# Fitting a nanobody to a helical patch

The nanobody covers a largely hydrophobic patch of helices and adjoining loops, bordered by charged side chains. This surface belongs to a Bacillales protein containing a light-independent protochlorophyllide reductase subunit B-like C-terminal domain.

Target sequence, possibly one domain of the protein: MKWQDESAQLLDELMKPLPVFVRPMAKKSIKSKVEQVAQQAGAEEVNKDHVVRGYIMAAPDKSRAVTALEANQIDLSPYADLLK

Starting nanobody: QVQLQESGGGLVQAGGSLRLSCAASGSLGSINLMGWYRQAPGKQREFVAISHNGETIYAGSVKGRFTISRDNAKNTVYLQMNSLEPEDTAVYYCNVILLAGQYWGQGTQVTVSA

A model of the two together, with the target as the first chain:
Amino acid sequence: MKWQDESAQLLDELMKPLPVFVRPMAKKSIKSKVEQVAQQAGAEEVNKDHVVRGYIMAAPDKSRAVTALEANQIDLSPYADLLK
Amino acid sequence: QVQLQESGGGLVQAGGSLRLSCAASGSLGSINLMGWYRQAPGKQREFVAISHNGETIYAGSVKGRFTISRDNAKNTVYLQMNSLEPEDTAVYYCNVILLAGQYWGQGTQVTVSA
Repeated sequence: MKWQDESAQLLDELMKPLPVFVRPMAKKSIKSKVEQVAQQAGAEEVNKDHVVRGYIMAAPDKSRAVTALEANQIDLSPYADLLK
Repeated sequence: QVQLQESGGGLVQAGGSLRLSCAASGSLGSINLMGWYRQAPGKQREFVAISHNGETIYAGSVKGRFTISRDNAKNTVYLQMNSLEPEDTAVYYCNVILLAGQYWGQGTQVTVSA
């Protein structure tokens, strides 16, 4: 599935809190979840909205997910229901 | 909050086997890497093995002798240690890496006598 450049860059930034040697393993797993979000939305390409949604859904600690997304200058107002 | 409970350490003769277990409680989410590190006296903590979503990574020094496995229904990771050598003597630590955090067990001593 094709990814917009900004979406791929955001995913890479979101992996940075993880130890370097496990990032490929974690990135592969969250990439799969993000593509599922894009496919369910009927999209042909992954955009940043799909990445944000997939990231939130994969994180059990919503407060830490919020911190990471805000550090990447993401407006969280569209995602309030997922963050509840 | 993740709590880790380790078991299975002990004293064993060279060539012997031990099986370590670590049960995680709490919510792990879909991104949870579970594994093992070890620390011998006077040395830095070193990576042993880690597992996520059916994939595994081993330190070269244990490849072929140690096997990591998981029971995802119980959130439990196992380390089967075969052909143990005195150089494997260390405190073994359970490690869980979540998308936004890391957790460690208290450690369990493994001693391999010549």

All structures and outcomes here are computed, with each effect judged by comparing predicted interfaces rather than by experiment. Residues are numbered sequentially along each chain, without an antibody numbering scheme.

At the start, all three binding loops (CDR1, CDR2 and CDR3) meet the target, and the binder's framework residue F47 rests on target F21. Each trial makes one mutation in the working design, the best nanobody so far, and is compared with it.

## CDR2 and the start of CDR1

Q: Trial 1 makes E55Y in CDR2. What follows when an acid becomes an aromatic ring?

A: The modelled interaction gets weaker. Binder E55 forms a salt bridge with target K28, which neutral tyrosine cannot replace. That may explain the loss, though the variant's placement is too uncertain to show new contacts.

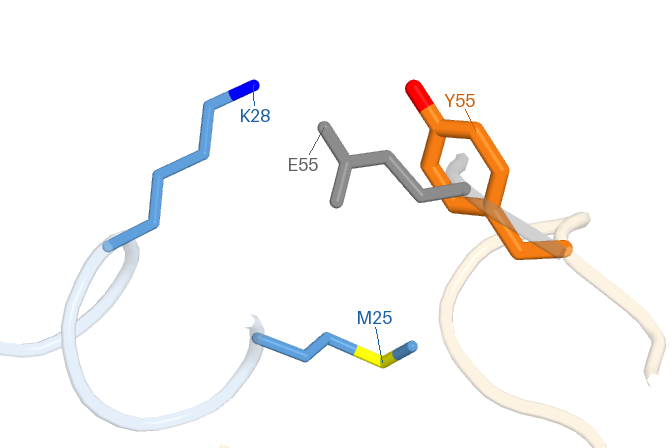
E55Y beside target M25 and K28, with the old side chain in gray, the new one in orange and target residues in blue. Dashes in these pictures mark polar contacts in a single prediction; a bond that most other predictions lack is treated as absent in the text.

Q: In trial 2, S30N lengthens a polar side chain in CDR1. What is the effect?

A: Predicted strength stays about the same, so serine remains. Binder S30 only grazes target A58, and asparagine finds no lasting partner. Elsewhere, binder L98 gains packing against target P60, without evident benefit.

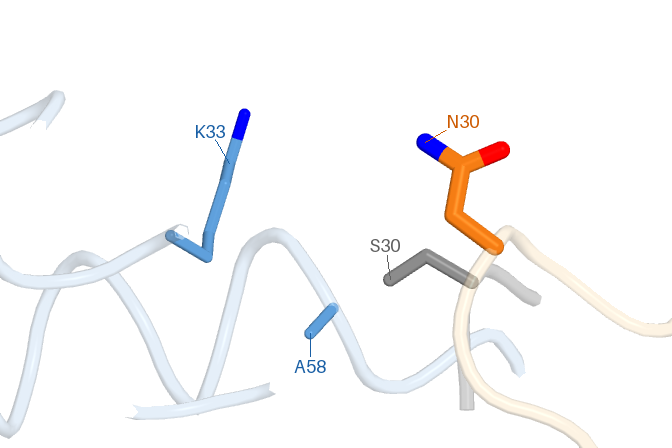
S30N with target K33 and A58.

Q: How does trial 3 fare, with L28N putting an amide into CDR1?

A: It weakens the modelled interaction. Binder L28 hardly reaches target P60, yet the asparagine variant cannot be placed reliably. So slight a contact does not explain the result; leucine may instead support the loop's shape.

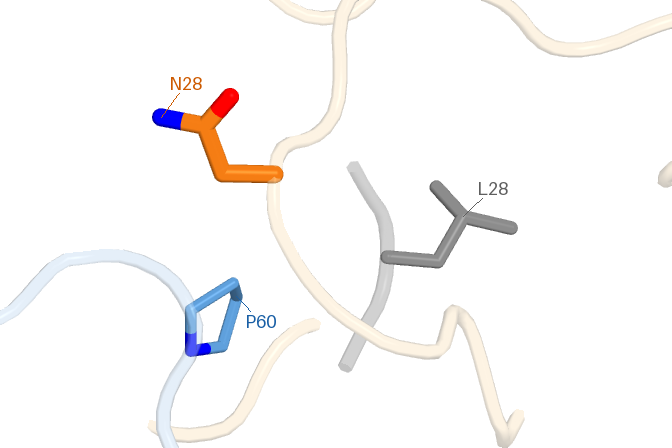
L28N near target P60, with the variant laid onto the earlier design's pose.

Q: Trial 4 adds a negative charge to CDR1 through S27D. What happens?

A: The modelled interaction gets stronger, and S27D is carried forward. Serine only brushes target P60, whereas aspartate packs against it, and binder Y37 gains contact with target F21. Proline has no charge to pair with, so a better-seated loop is a plausible cause.

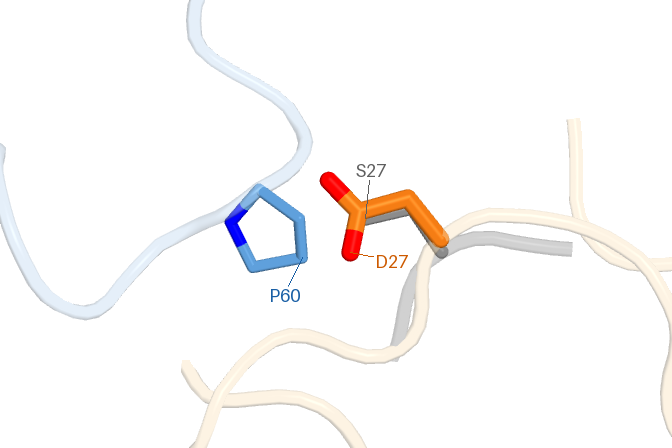
S27D beside target P60.

## The end of CDR1 and the facing helix

Q: What does L33Y, at the end of CDR1, do in trial 5?

A: The predicted interaction is weaker. Binder L33 lies against target V22 and M25, while the tyrosine variant has no dependable binding position. Its hydroxyl may be costly to bury among these nonpolar side chains.

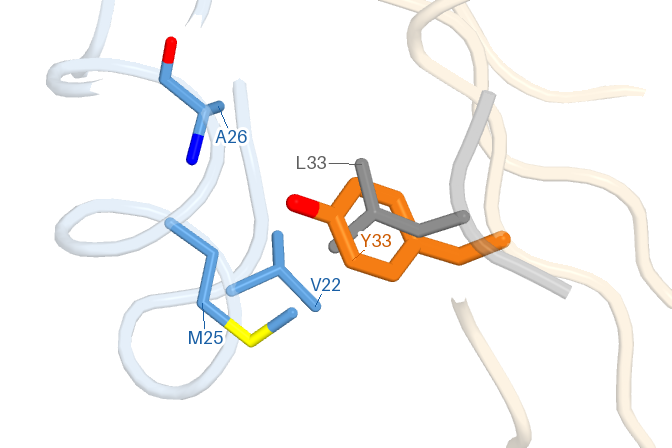
L33Y with target V22, M25 and A26.

Q: Trial 6 tries L33I. What comes of moving the side chain's branch point?

A: This also weakens the modelled interaction. Isoleucine touches target V22 and M25 just as leucine does, so the contacts leave the loss unexplained. Branching next to the backbone may fit less comfortably here.

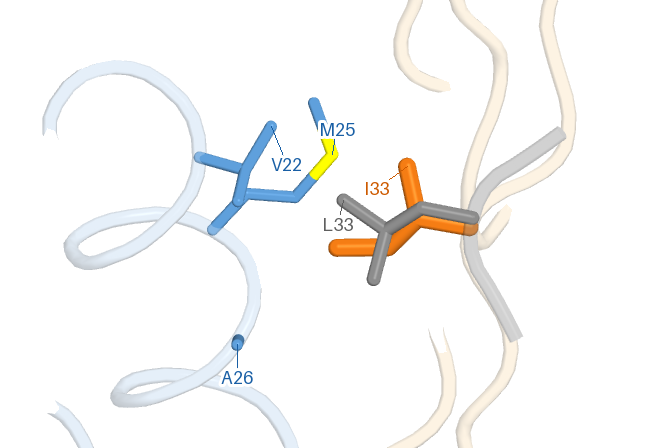
L33I facing target V22, M25 and A26.

Q: And what about phenylalanine, with L33F in trial 7?

A: The modelled interaction strengthens, and L33F joins the working design. The ring keeps leucine's contacts with target V22 and M25 and adds target A26. Binder I50 also gains target F21, and binder Y103 meets target R64. The site seems to suit a ring that reaches farther than leucine or isoleucine without bringing tyrosine's hydroxyl.

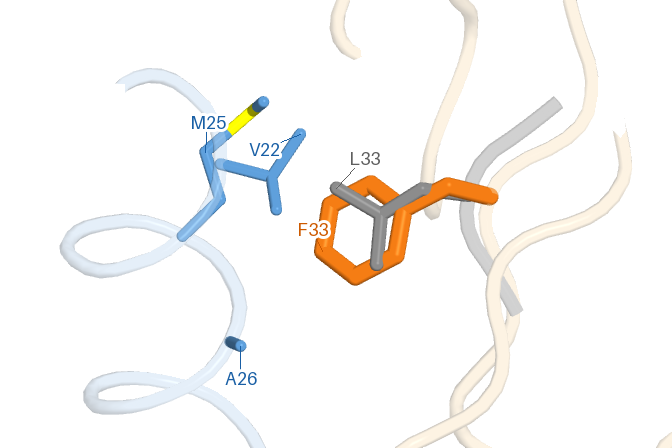
L33F alongside target V22, M25 and A26.

## Across the three loops

Q: Trial 8 removes a CDR1 side chain with L28G. How does the design respond?

A: Its modelled interaction becomes far weaker. Leucine has only a glancing contact with target P60, but with glycine no convincing complex emerges. As with asparagine, lost hydrophobic support may unsettle the loop, and glycine's flexibility could make matters worse.

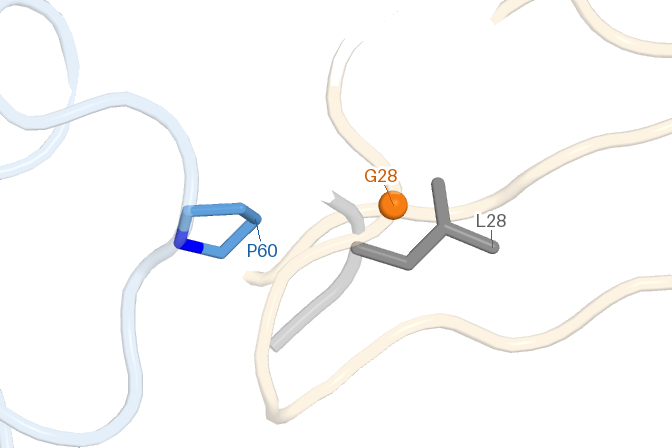
L28G near target P60.

Q: In trial 9, L99I swaps one isomer for another in CDR3. Does it matter?

A: Yes, the predicted interaction is stronger, and L99I is kept. Leucine packs against target I30, Y55 and A58, while isoleucine retains target I30 and Y55. Binder I97 also picks up target V22. The gain may come from how the loop settles, since the mutated residue adds no partner.

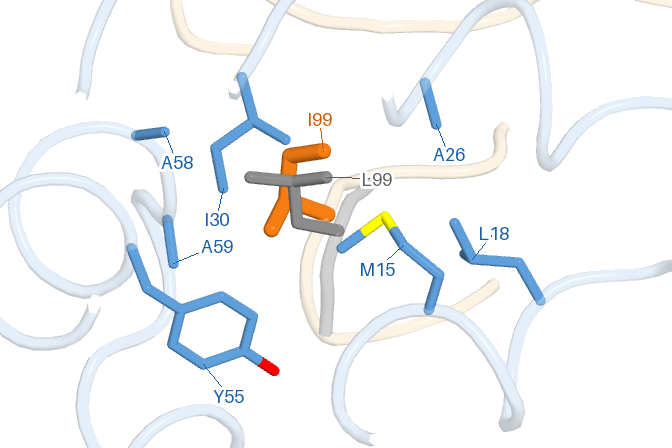
L99I amid target residues including I30, Y55 and A58.

Q: What follows N53D, which turns a CDR2 amide into an acid in trial 10?

A: The modelled interaction is essentially unchanged, and asparagine stays. Neither side chain holds a consistent contact with the target, so the new charge probably has little to act on.

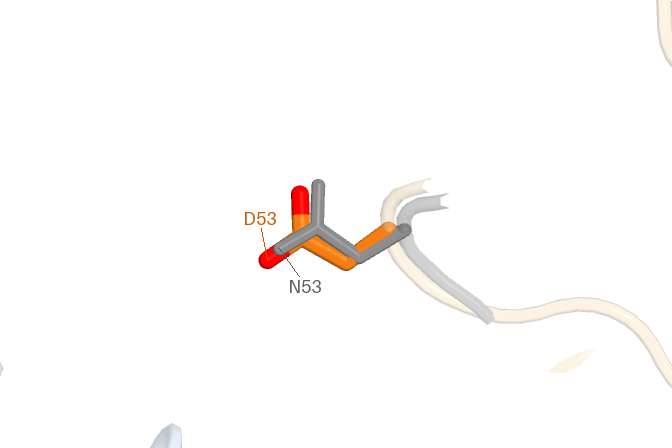
N53D, with no target residue close enough to be drawn.

Q: Trial 11 adds a methyl group to CDR1 with G29A. What is the result?

A: A weaker modelled interaction. Alanine packs against target P60, which glycine only skims, and binder Y37 gains contact with target F21. These additions do not account for the loss. Glycine may allow a backbone shape that alanine strains.

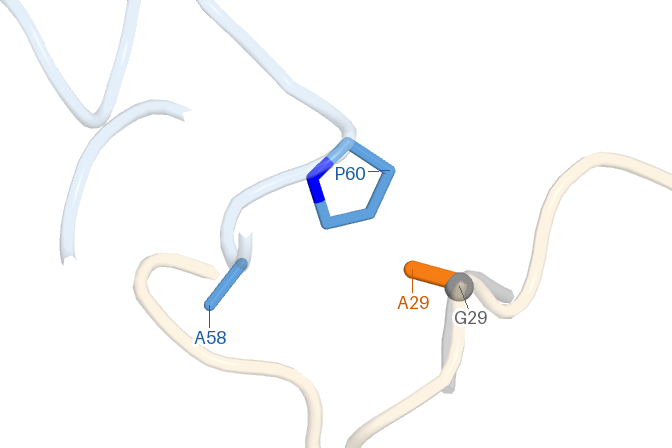
G29A with target A58 and P60.

Q: How does I99R, a long, positively charged replacement in CDR3, fare in trial 12?

A: The predicted interaction gets much weaker. Binder I99 sits against target I30 and Y55, whereas the arginine variant cannot be positioned with confidence. This largely nonpolar site probably accommodates neither its length nor its charge.

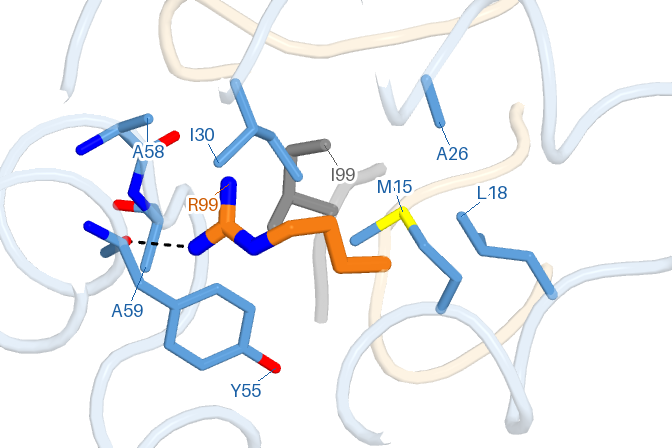
I99R among target residues including I30, Y55 and A58.

Q: Trial 13 makes CDR3 more acidic through Q102E. What changes?

A: Predicted strength holds about level, so glutamine is retained. Both side chains only brush target P19 and R64. Glutamate could in principle pair with that arginine, but no salt bridge appears.

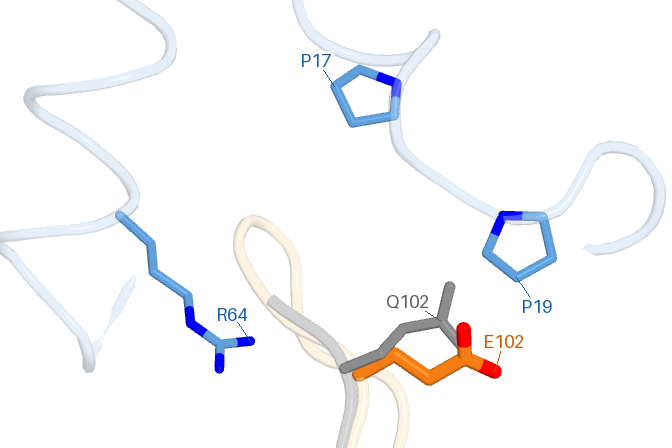
Q102E near target P17, P19 and R64.

Q: What happens when trial 14 restores leucine in CDR1 with F33L?

A: The modelled interaction weakens, and phenylalanine stays. Leucine holds target V22 and M25 but gives up target A26, and binder I50 loses target F21. Binder Y37 gains target F21 and binder N53 forms a hydrogen bond to target S29, but these apparently do not compensate. The reversal agrees with trial 7.

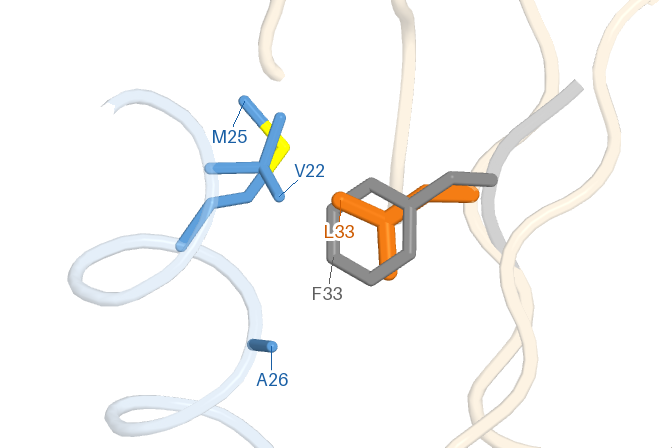
F33L with target V22, M25 and A26.

## CDR3 and the rim of the interface

Q: Trial 15 shortens a CDR3 side chain with I99V. What is the outcome?

A: There is little difference in the modelled interaction, and isoleucine remains. Valine keeps the contacts with target I30 and Y55 and adds target A58 and A59. Both residues are nonpolar and branch next to the backbone, which may matter more than having extra neighbors.

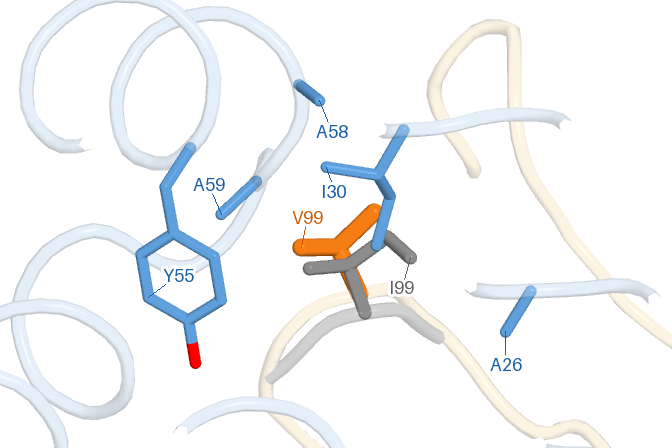
I99V beside target A26, I30, Y55, A58 and A59.

Q: In trial 16, G101S gives a CDR3 position a small polar side chain. What does that do?

A: It strengthens the modelled interaction, and G101S enters the working design. Glycine scarcely meets target R64, while serine packs against it, and binder I99 gains target A58. Serine may fill a small gap and steady the loop.

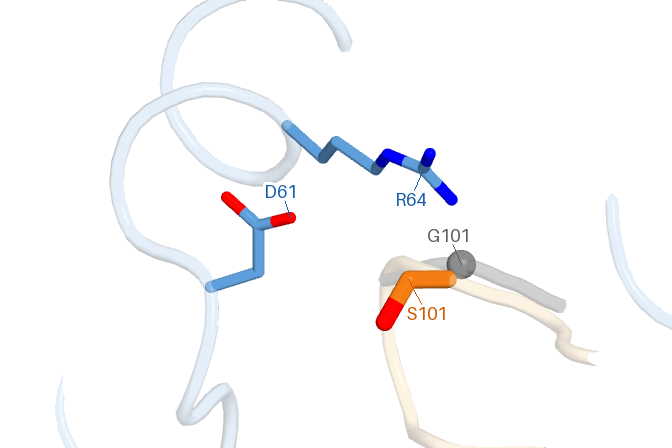
G101S with target D61 and R64.

Q: Trial 17 repeats N53D in CDR2, now on the updated working design. How does it compare?

A: Once again predicted strength barely moves, and the mutation is set aside. As before, neither asparagine nor aspartate finds a stable partner on the target.

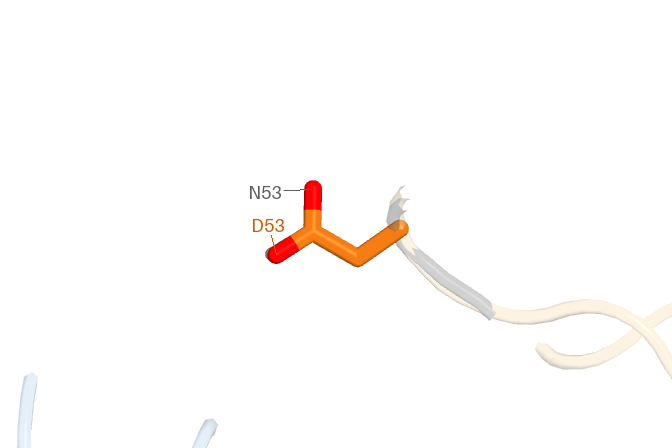
N53D in the updated design, with no target residue near enough to show.

Q: What does an acid in CDR1 bring in trial 18, with S30D?

A: The modelled interaction is about as strong as before, so serine stays. Binder S30 has no persistent target contact, whereas aspartate forms a salt bridge with target K33. The cost of drawing both charges away from water may cancel the benefit of pairing them.

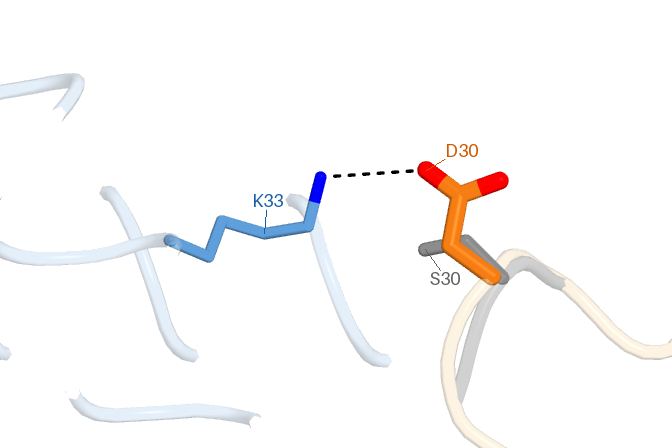
S30D beside target K33.

Q: Trial 19 introduces L28I in CDR1. How does this isomer do?

A: It leaves predicted strength much the same, and leucine is retained. Each residue just grazes target P60. Since isoleucine is tolerated where asparagine and glycine are not, hydrophobic bulk probably matters here, perhaps within the nanobody itself.

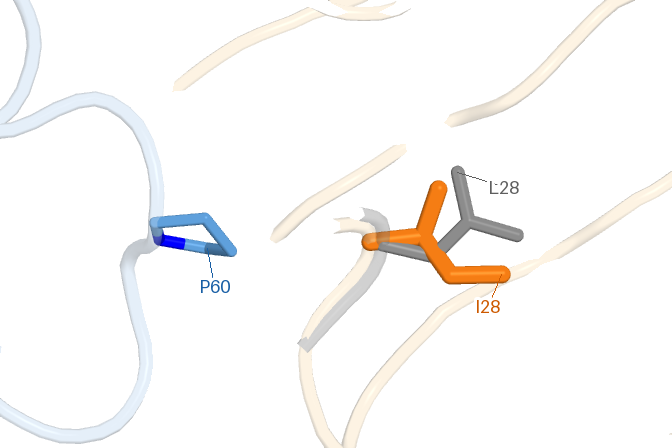
L28I near target P60.

## The whole interface

The best design carries S27D, L33F, L99I and G101S. Its modelled interaction is far stronger than that of the starting nanobody, and its interface is predicted with moderate confidence.

Final nanobody: QVQLQESGGGLVQAGGSLRLSCAASGDLGSINFMGWYRQAPGKQREFVAISHNGETIYAGSVKGRFTISRDNAKNTVYLQMNSLEPEDTAVYYCNVILIASQYWGQGTQVTVSA

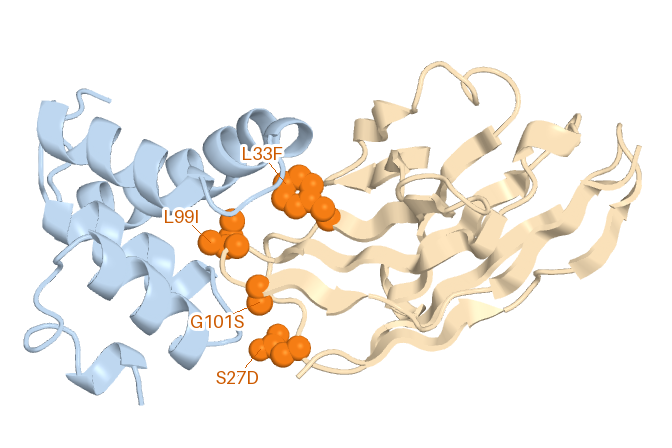
The final complex, with the target in pale blue, the binder in pale orange and side chains that differ from the start as orange spheres.

The predictions favor a closely fitted hydrophobic center. At binder position 33, phenylalanine is the best residue tried against target V22, M25 and A26. At binder position 99, isoleucine or valine suits target I30 and Y55. Around them, binder F47 and I50 cover target F21, binder I31 meets target S29 and I30, and binder I97 lies on target P19 and V22. Binder H52 and I57 contact target M25, with the histidine also hydrogen bonding to target S29. These surrounding positions are never mutated, so their preferences remain untested.

At the rim, the predictions favor short polar residues that pack: binder D27 against target P60, which binder L98 also touches, and binder S101 against target R64, alongside binder A100. They also favor keeping a bulky aliphatic residue at binder position 28, glycine at 29, and glutamate over tyrosine at 55. Added acids at binder positions 30, 53 and 102 bring no predicted gain, even where a salt bridge forms.

For a strong predicted interaction, the binder should avoid tyrosine or isoleucine at 33, arginine at 99, alanine at 29, and asparagine or glycine at 28, even though that position hardly touches the target.